# Interface edits in a nanobody against a Sphingomonas protein

The target was the short chain dehydrogenase-like proteobacteria domain-containing protein from Sphingomonas.

Target sequence: MRLILSERDDIAACVRDARARLGTDDSLVVVIRESSDSLFAARARALIAPLAIEAAPLTRINAVLSHNGARAADVEAAISYLETALSTTGQIVEIR

Starting nanobody, numbered sequentially along the chain: QVQLVESGGGLVQAGASLRLSCAASGSGIYRPFILIGWYRQAPGKQRELVAAIILLAGNTNYADSVKGRFTISRDRAKNMVYLQMNSLKPEDTAVYYCNFRDILSPDGEESWGQGTQVTVSS

A model of the two together, with the target as the first chain:
């Protein structure tokens, strides 16, 4: 499952809500776009590891942080990698 | 420096198949997040992504217009990337380019091949 966060979202609440909707999926990739709110990006970076620990071992939680100017192909490659990387949780891949 | 050599283009009739090859060589091809992509450009149009593969991990991505018809694959031992193009249509006519990117590089390291023409007649 892919979760795209808005600047106004409660990151932990949105992630926990997305987990409840996973069904048989065992992977959540949080997609974070670079924004003018530097606190939003900092909160997202700080929360991925704790949320992944909370979800382990049943669910892997990883993130892609997409900076301004990032190519869609590069972002898609990172998301696809994290969705299938069965030993990977709590990681943030930054695409510039 | 990474070098890319393309082959396999040609003139075919609609419904035919072609296989494009891209040979990658040089320092840096063994990095973990190397994305090899096929792009195409028709006359008067912008270059567009067709398919991409992470060379090491094998994850693939396709443009919607080619899903189910084209397959990207790699041979890690030979550092080859292939584009199998089935059920070709006249709208697939373009110059096809192989592209190398290190998607984690802050400088956006990138290389392009010289391109190979694919022409699909009706």
């Amino acid at each position: 499952m892919r979760l795209i966060l808005s600047e106004r979202d409660d990151i932990a609440a949105c992630v926990r809500d997305a987990r409840a909707r996973l069904g048989t999926d065992d992977s959540l990739v949080v997609v974070i776009r670079e924004s003018s709110d530097s606190l939003f990006a900092a909160r997202a970076r700080a929360l991925i590891a704790p949320l992944a620990i909370e979800a382990a071992p049943l669910t892997r939680i990883n993130a892609v942080l997409s900076h301004n100017g990032a190519r869609a192909a590069d972002v898609e490659a990172a998301i696809s990698y994290l969705e299938t990387a069965l030993s990977t949780t709590g990681q943030i891949v930054e695409i510039r | 420096q990474v070098q890319l050599v393309e082959s396999g283009g040609g003139l075919v009739q609609a419904g035919a198949s072609l296989r494009l090859s891209c040979a990658a060589s040089g320092s840096g091809i063994y990095r973990p997040f190397i994305l090899i992509g096929w792009y195409r450009q028709a006359p008067g149009k912008q270059r567009e992504l067709v398919a991409a593969i992470i060379l090491l991990a094998g994850n693939t991505n396709y443009a919607d217009s080619v899903k189910g018809r084209f397959t990207i694959s790699r041979d890690r031992a030979k550092n080859m990337v292939y584009l199998q193009m089935n059920s070709l249509k006249p709208e697939d006519t373009a110059v096809y380019y192989c592209n190398f990117r290190d998607i984690l590089s802050p400088d956006g390291e990138e290389s392009w091949g010289q391109g190979t023409q694919v022409t699909v007649s009706s």

All structures and binding changes described here are computational predictions, not experimental observations.

## 1. I36M and L56R

I36M with L56R was predicted to render the binder more potent at binding the target. Neither binder position, 36 in CDR1 or 56 in CDR2, touched the target consistently before or after, so the contacts did not explain the gain. This variant became the running best.

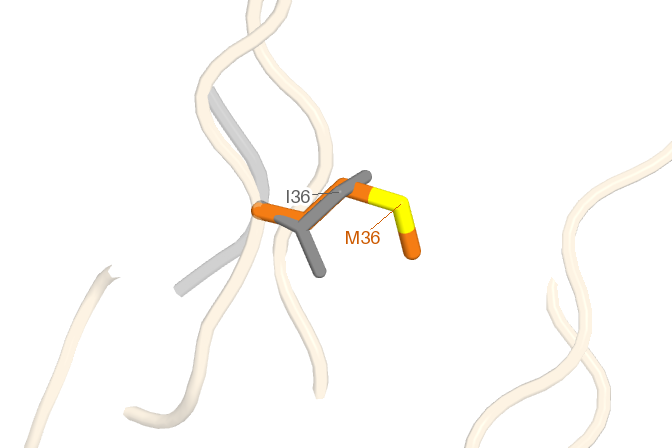
I36M, with the old side chain gray and the new one orange; target residues, blue in other close-ups, are too distant to be drawn. Here and below, any dashes link polar atoms that lie close in one sampled model; the text goes by what most predictions agree on, which may be fewer bonds.

## 2. N99D and L104Y

The N99D/L104Y variant was modelled as a far worse binder than the running best and was discarded. In CDR3, N99 had grazed target R71, and L104 the target strand V93–I95. The variant could not be placed reliably, leaving it unclear whether the added charge or the bulkier ring was responsible.

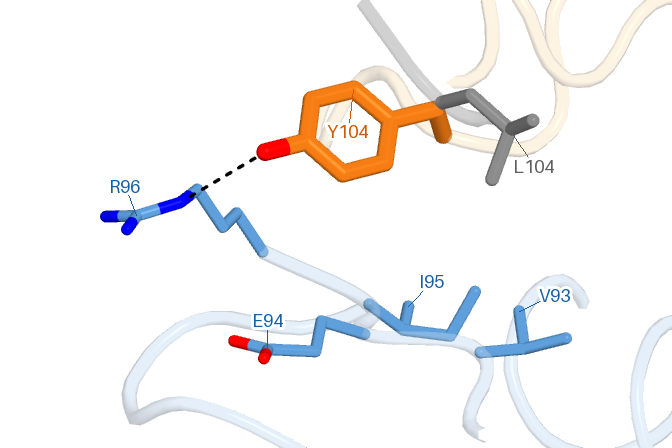
L104Y with target V93, E94, I95 and R96.

## 3. R101G and L104K

As a result of the CDR3 edits R101G and L104K, predicted affinity fell sharply, and neither was kept. Binder R101 had formed a salt bridge with target D74 while lying against the like-charged target R71, whereas binder L104 had made only marginal contact. No dependable binding mode emerged, plausibly because glycine cannot supply that bridge.

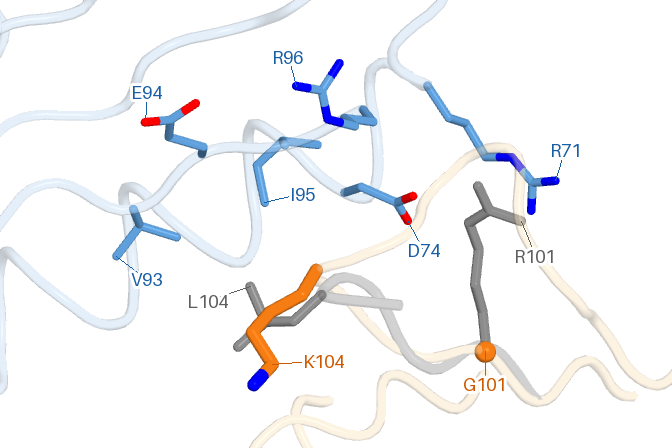
L104K and R101G laid onto the earlier pose, with target R71, D74 and V93–R96.

## 4. F33Y and I103T

Variant F33Y/I103T was classed as strongly affinity-lowering in the prediction and was dropped. F33 in CDR1 had rested against target Y81 and V93, and I103 in CDR3 against target D74 and I95. The new complex was uncertain. Each edit brought a hydroxyl into largely nonpolar packing, where burying it may have been costly.

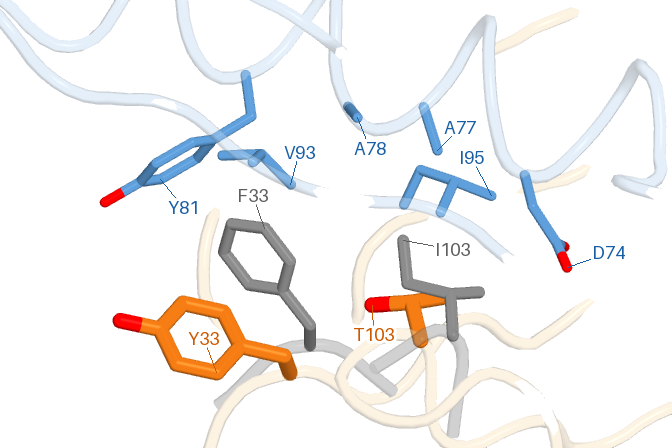
I103T and F33Y laid onto the earlier pose, with target D74, A77, A78, Y81, V93 and I95.

## 5. L35H and A57R

For predicted binding, L35H with A57R was very harmful, and the running best stood. L35 in CDR1 had covered A73 and A77 on the target helix, and A57 in CDR2 had met target Y81. With no reliable placement, the cause could only be inferred: a polar ring and a long charged side chain may both fit these nonpolar contacts poorly.

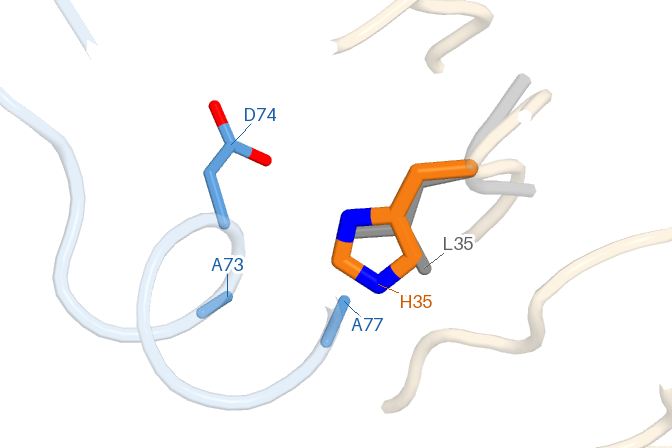
L35H with target A73, D74 and A77.

## 6. F33L and N59R

F33L with N59R rendered the binder less potent in the prediction and was not retained. In CDR2, N59 had hydrogen-bonded to target S80, including its backbone, and to T84; arginine kept only the packing against S80. Binder L33 still reached target Y81 but no longer V93.

Elsewhere, binder Y39 gained contact with target R71, and binder I103 with target A77 and A78. Binder A57, N61 and R101 lost their packing against target Y81, E76 and R71, respectively. The missing hydrogen bonds probably contributed to the decline.

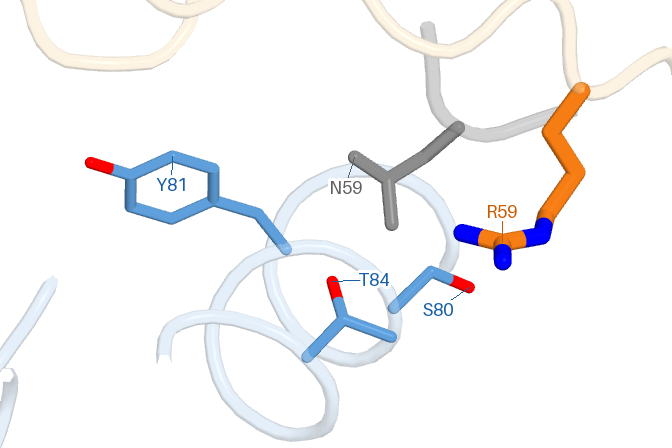
N59R with target S80, Y81 and T84.

## 7. N61K and R101Y

The N61K/R101Y variant was predicted to be a much worse binder than the running best and was set aside. N61 in CDR2 had lain against target E76, and binder R101 had paired with target D74. No credible complex resulted. Lysine might have complemented E76, but neutral tyrosine could not replace the salt bridge.

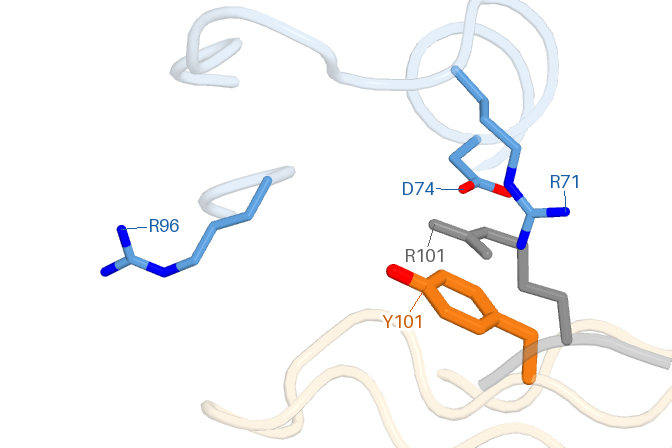
R101Y with target R71, D74 and R96.

## 8. I54L and L104K

As a result of I54L and L104K, computed affinity increased. Position 54 in CDR2 stayed against target A77, while binder K104 brushed target V93 and E94 but no longer I95. Leucine may have fitted the helix better, or lysine may have favored the acidic E94, but the contacts did not settle this. Both edits entered the running best.

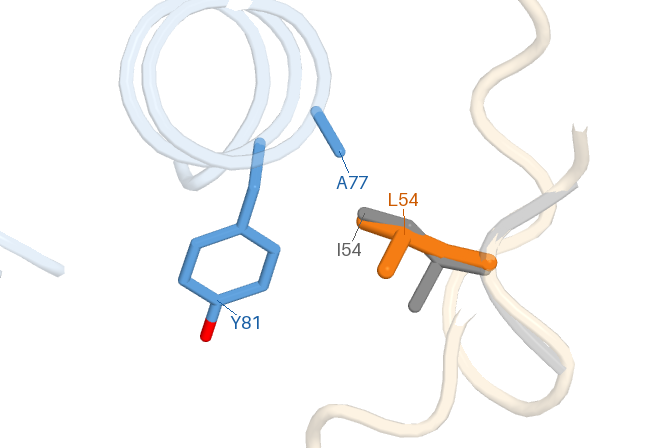
I54L with target A77 and Y81.

## 9. F33M and K104L

Variant F33M/K104L was predicted to be affinity-enhancing. Binder M33 preserved the contact with target Y81, and the restored L104 again lightly touched target V93–I95. Binder L54 now also reached Y81, suggesting that flexible methionine allowed closer packing around that ring, although the two edits were not separated. This variant became the running best.

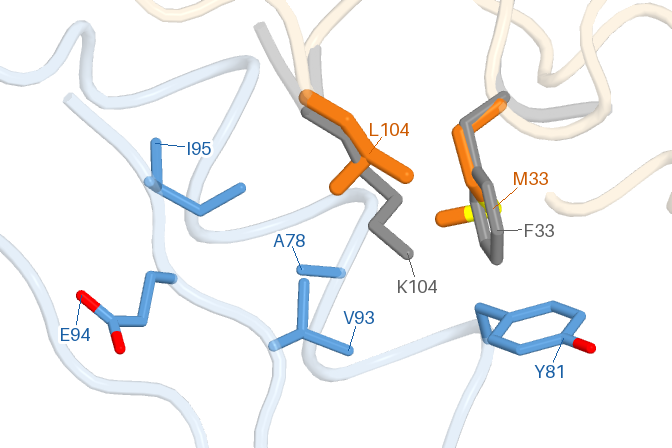
K104L and F33M with target A78, Y81 and V93–I95.

## 10. L54N and I103L

For modelled binding, L54N with I103L was severely harmful, and the pair was discarded. Binder L54 had covered target A77 and Y81, and binder I103 had fitted against target D74, A78 and I95. The variant had no well-defined placement. Added polarity at 54, altered branching at 103 or both may have disrupted the fit.

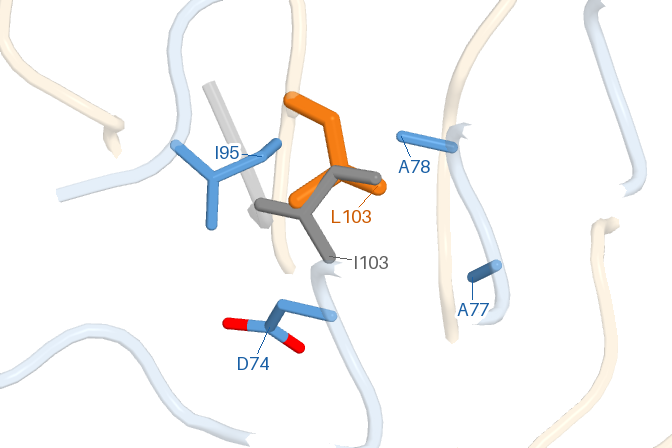
I103L with target D74, A77, A78 and I95.

## 11. M33I and L35I

M33I with L35I was expected to render the binder far less potent and was not kept. In CDR1, M33 had contacted target Y81, and L35 target A73 and A77. Both positions stayed hydrophobic, yet no reliable complex emerged, suggesting that isoleucine's branch near the backbone suited at least one of them poorly.

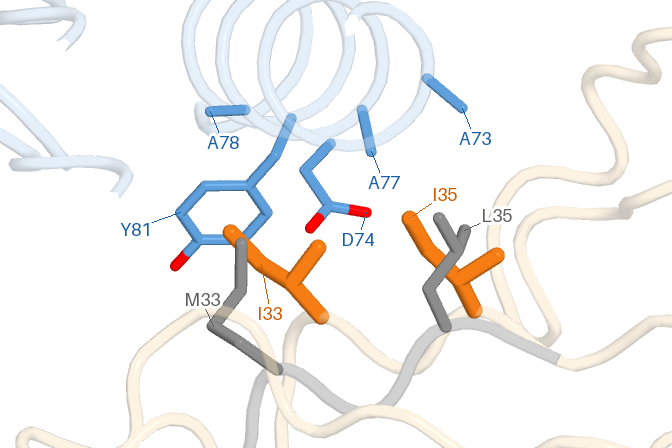
L35I and M33I with target A73, D74, A77, A78 and Y81.

## 12. L54I and I103E

The L54I/I103E variant was computed to be a far worse binder than the running best and was dropped. The binder moved to another site: its I54 met target L39, A42 and R43, while its E103 formed a salt bridge with R43 and touched target L47. Isoleucine at 54 had been compatible with the original site, so repulsion between E103 and target D74 was the likelier cause.

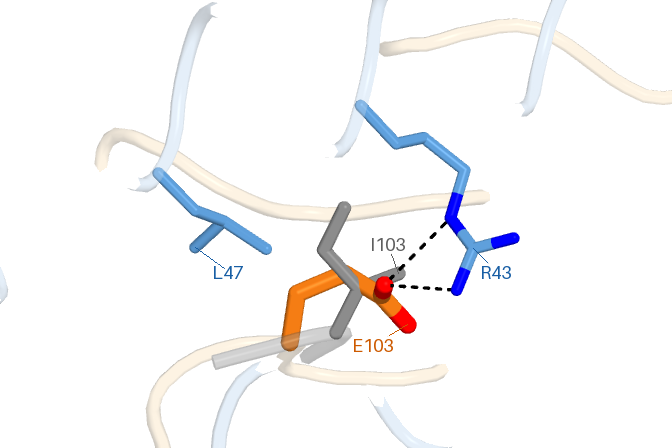
I103E with target R43 and L47, the old binder laid onto the new pose.

## 13. L54V and L104M

With L54V and L104M, predicted affinity decreased steeply, leaving the running best unchanged. The variant's position on the target was uncertain. The shorter valine may have failed to span target A77 and Y81 as binder L54 had, though an effect of methionine beside the target strand could not be excluded.

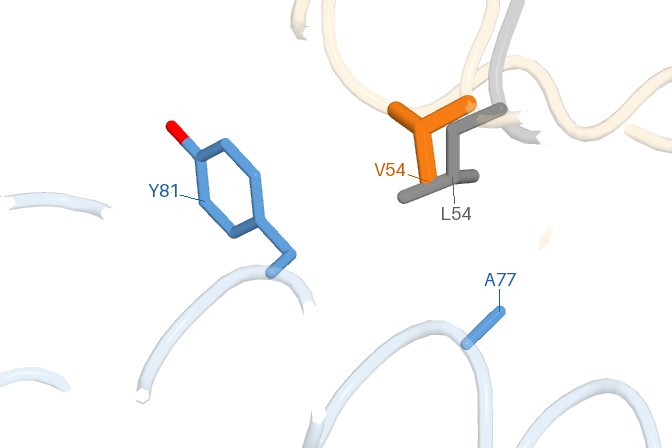
L54V with target A77 and Y81.

## 14. I103K and E110W

Variant I103K/E110W was modelled as strongly affinity-lowering and was rejected. In CDR3, E110 had formed a salt bridge with target R71. The binder adopted a different pose, with its K103 against target E76 and its W110 just reaching target S80. Losing both the bridge and the nonpolar side chain at 103 probably undermined the original arrangement.

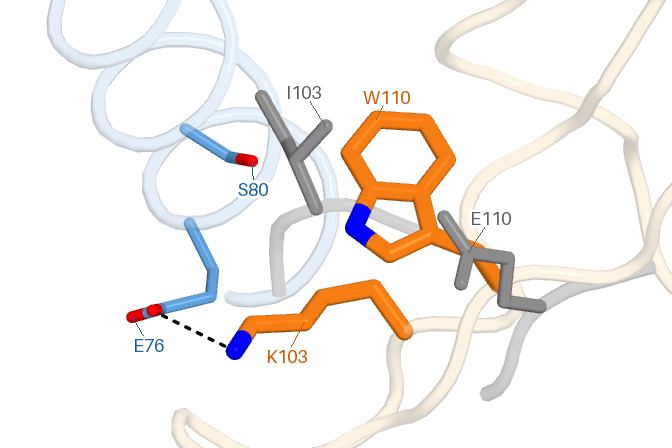
I103K and E110W with target E76 and S80, the old binder laid onto the new pose.

## 15. A57I and R101D

For binding to the target, A57I with R101D was predicted to be very harmful, and neither edit was kept. No trustworthy placement was found. Aspartate at binder position 101 would be expected to repel target D74, the former salt-bridge partner, while isoleucine at 57 may have crowded target Y81.

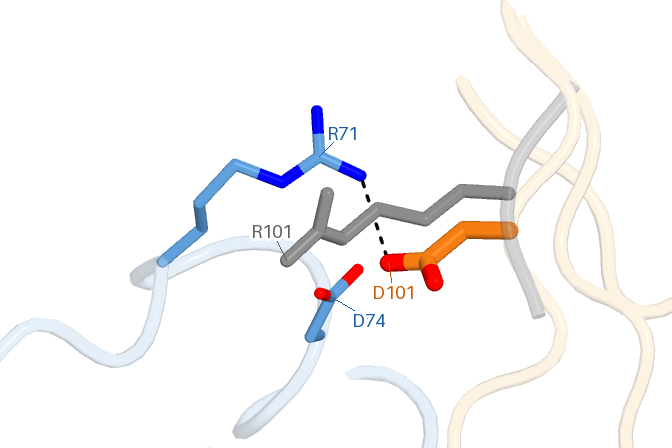
R101D with target R71 and D74.

## 16. L54V and R101G

L54V with R101G rendered the modelled binder much less potent, so the running best was retained. The edits shortened the side chain facing target A77 and Y81 and removed the one paired with target D74. As in the earlier variants carrying either edit, the complex was poorly defined, and their separate effects remained unknown.

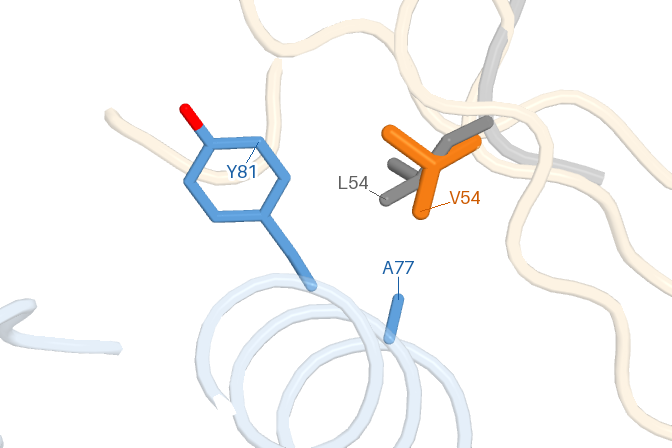
L54V laid onto the earlier pose, with target A77 and Y81.

## 17. N61R and N99L

The N61R/N99L variant was a far worse binder than the running best in the prediction and was discarded. Binder R61 stayed against target E76 without forming a salt bridge, and position 99 lost its faint contact with target R71. Binder L35 also left target A73 and A77, and binder L54 left target Y81, suggesting a looser fit along the helix.

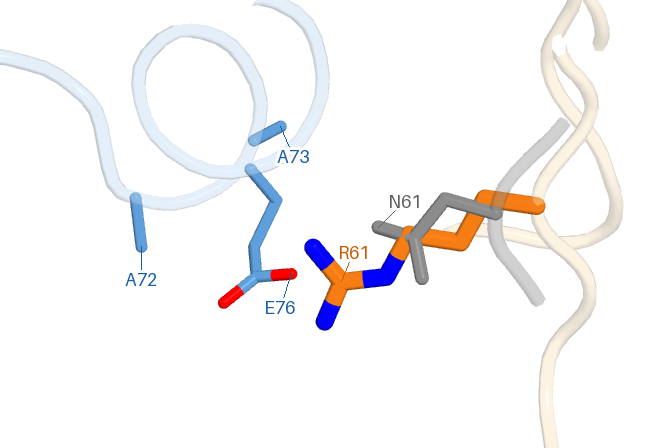
N61R with target A72, A73 and E76.

## 18. L35A and N59S

As a result of L35A and N59S, expected affinity dropped greatly, and both were set aside. No convincing binding mode remained. The shorter side chains may have been unable to reproduce the packing of binder L35 against target A73 and A77, or the hydrogen bonds of binder N59 to target S80 and T84.

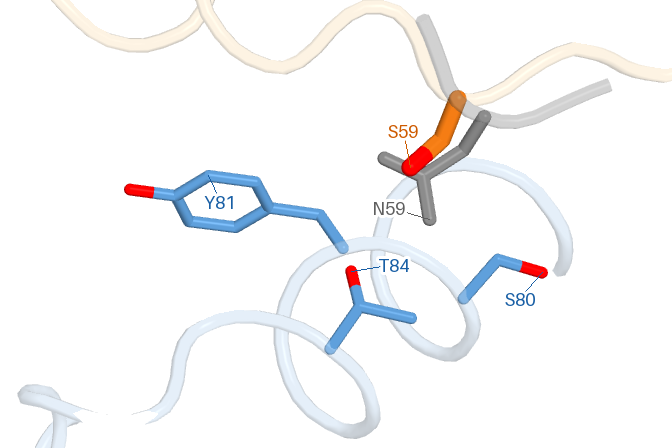
N59S with target S80, Y81 and T84.

## 19. L35Y and I103H

Variant L35Y/I103H was predicted to be severely affinity-lowering and was not adopted. Binder L35 had sat against target A73 and A77, and binder I103 against target D74, A78 and I95. The variant could not be positioned with confidence, perhaps because rigid, more polar rings fitted poorly where aliphatic side chains had been.

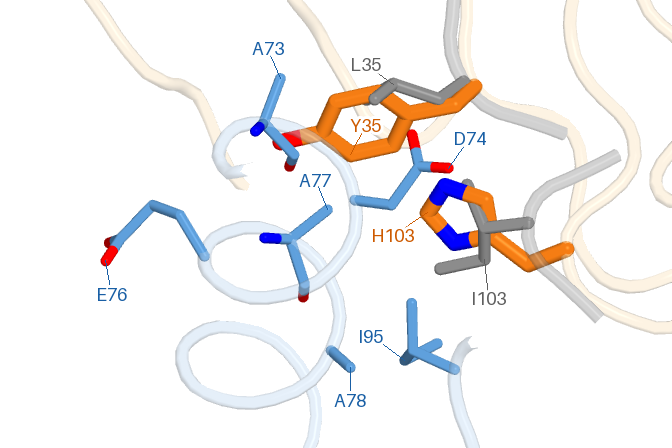
I103H and L35Y laid onto the earlier pose, with target A73, D74, E76, A77, A78 and I95.

## Final design and target preferences

Variant 9 was the best overall and was predicted to bind far better than the starting nanobody. It carried F33M, I36M, I54L and L56R, with position 104 back at leucine.

Final sequence: QVQLVESGGGLVQAGASLRLSCAASGSGIYRPMILMGWYRQAPGKQRELVAAILLRAGNTNYADSVKGRFTISRDRAKNMVYLQMNSLKPEDTAVYYCNFRDILSPDGEESWGQGTQVTVSS

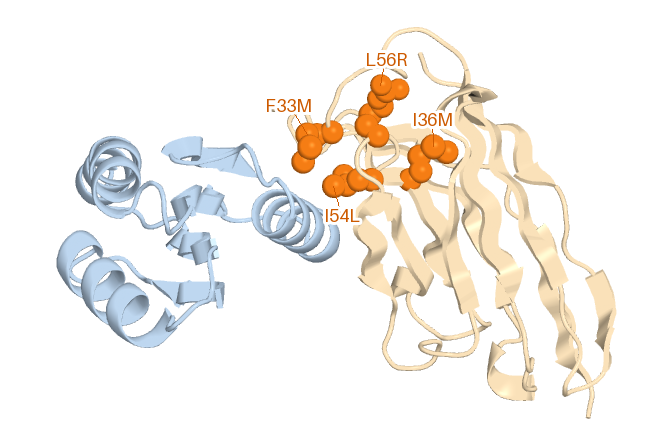
The final complex, with the target pale blue, the binder pale orange and side chains that differ from the start as orange spheres.

The predictions favored closely fitted nonpolar side chains along the target helix. Binder M33, L54 and A57 gathered around target Y81, binder L35 covered target A73 and A77, and binder I103 met target D74, A78 and the strand residue I95. Polar contacts completed the interface: binder N59 hydrogen-bonded to target S80 and T84, binder N61 lay against target E76, and binder R101 and E110 formed salt bridges with target D74 and R71, respectively.

Because edits came in pairs, preferences at single positions remained inferences. The predictions favored keeping both salt bridges and asparagine at binder positions 59 and 61. They also favored avoiding polar or charged residues at 35, 54 and 103, shorter side chains at 35 and 54, and bulk at 57. Shape appeared to matter alongside hydrophobicity, since even conservative nonpolar replacements accompanied large predicted losses.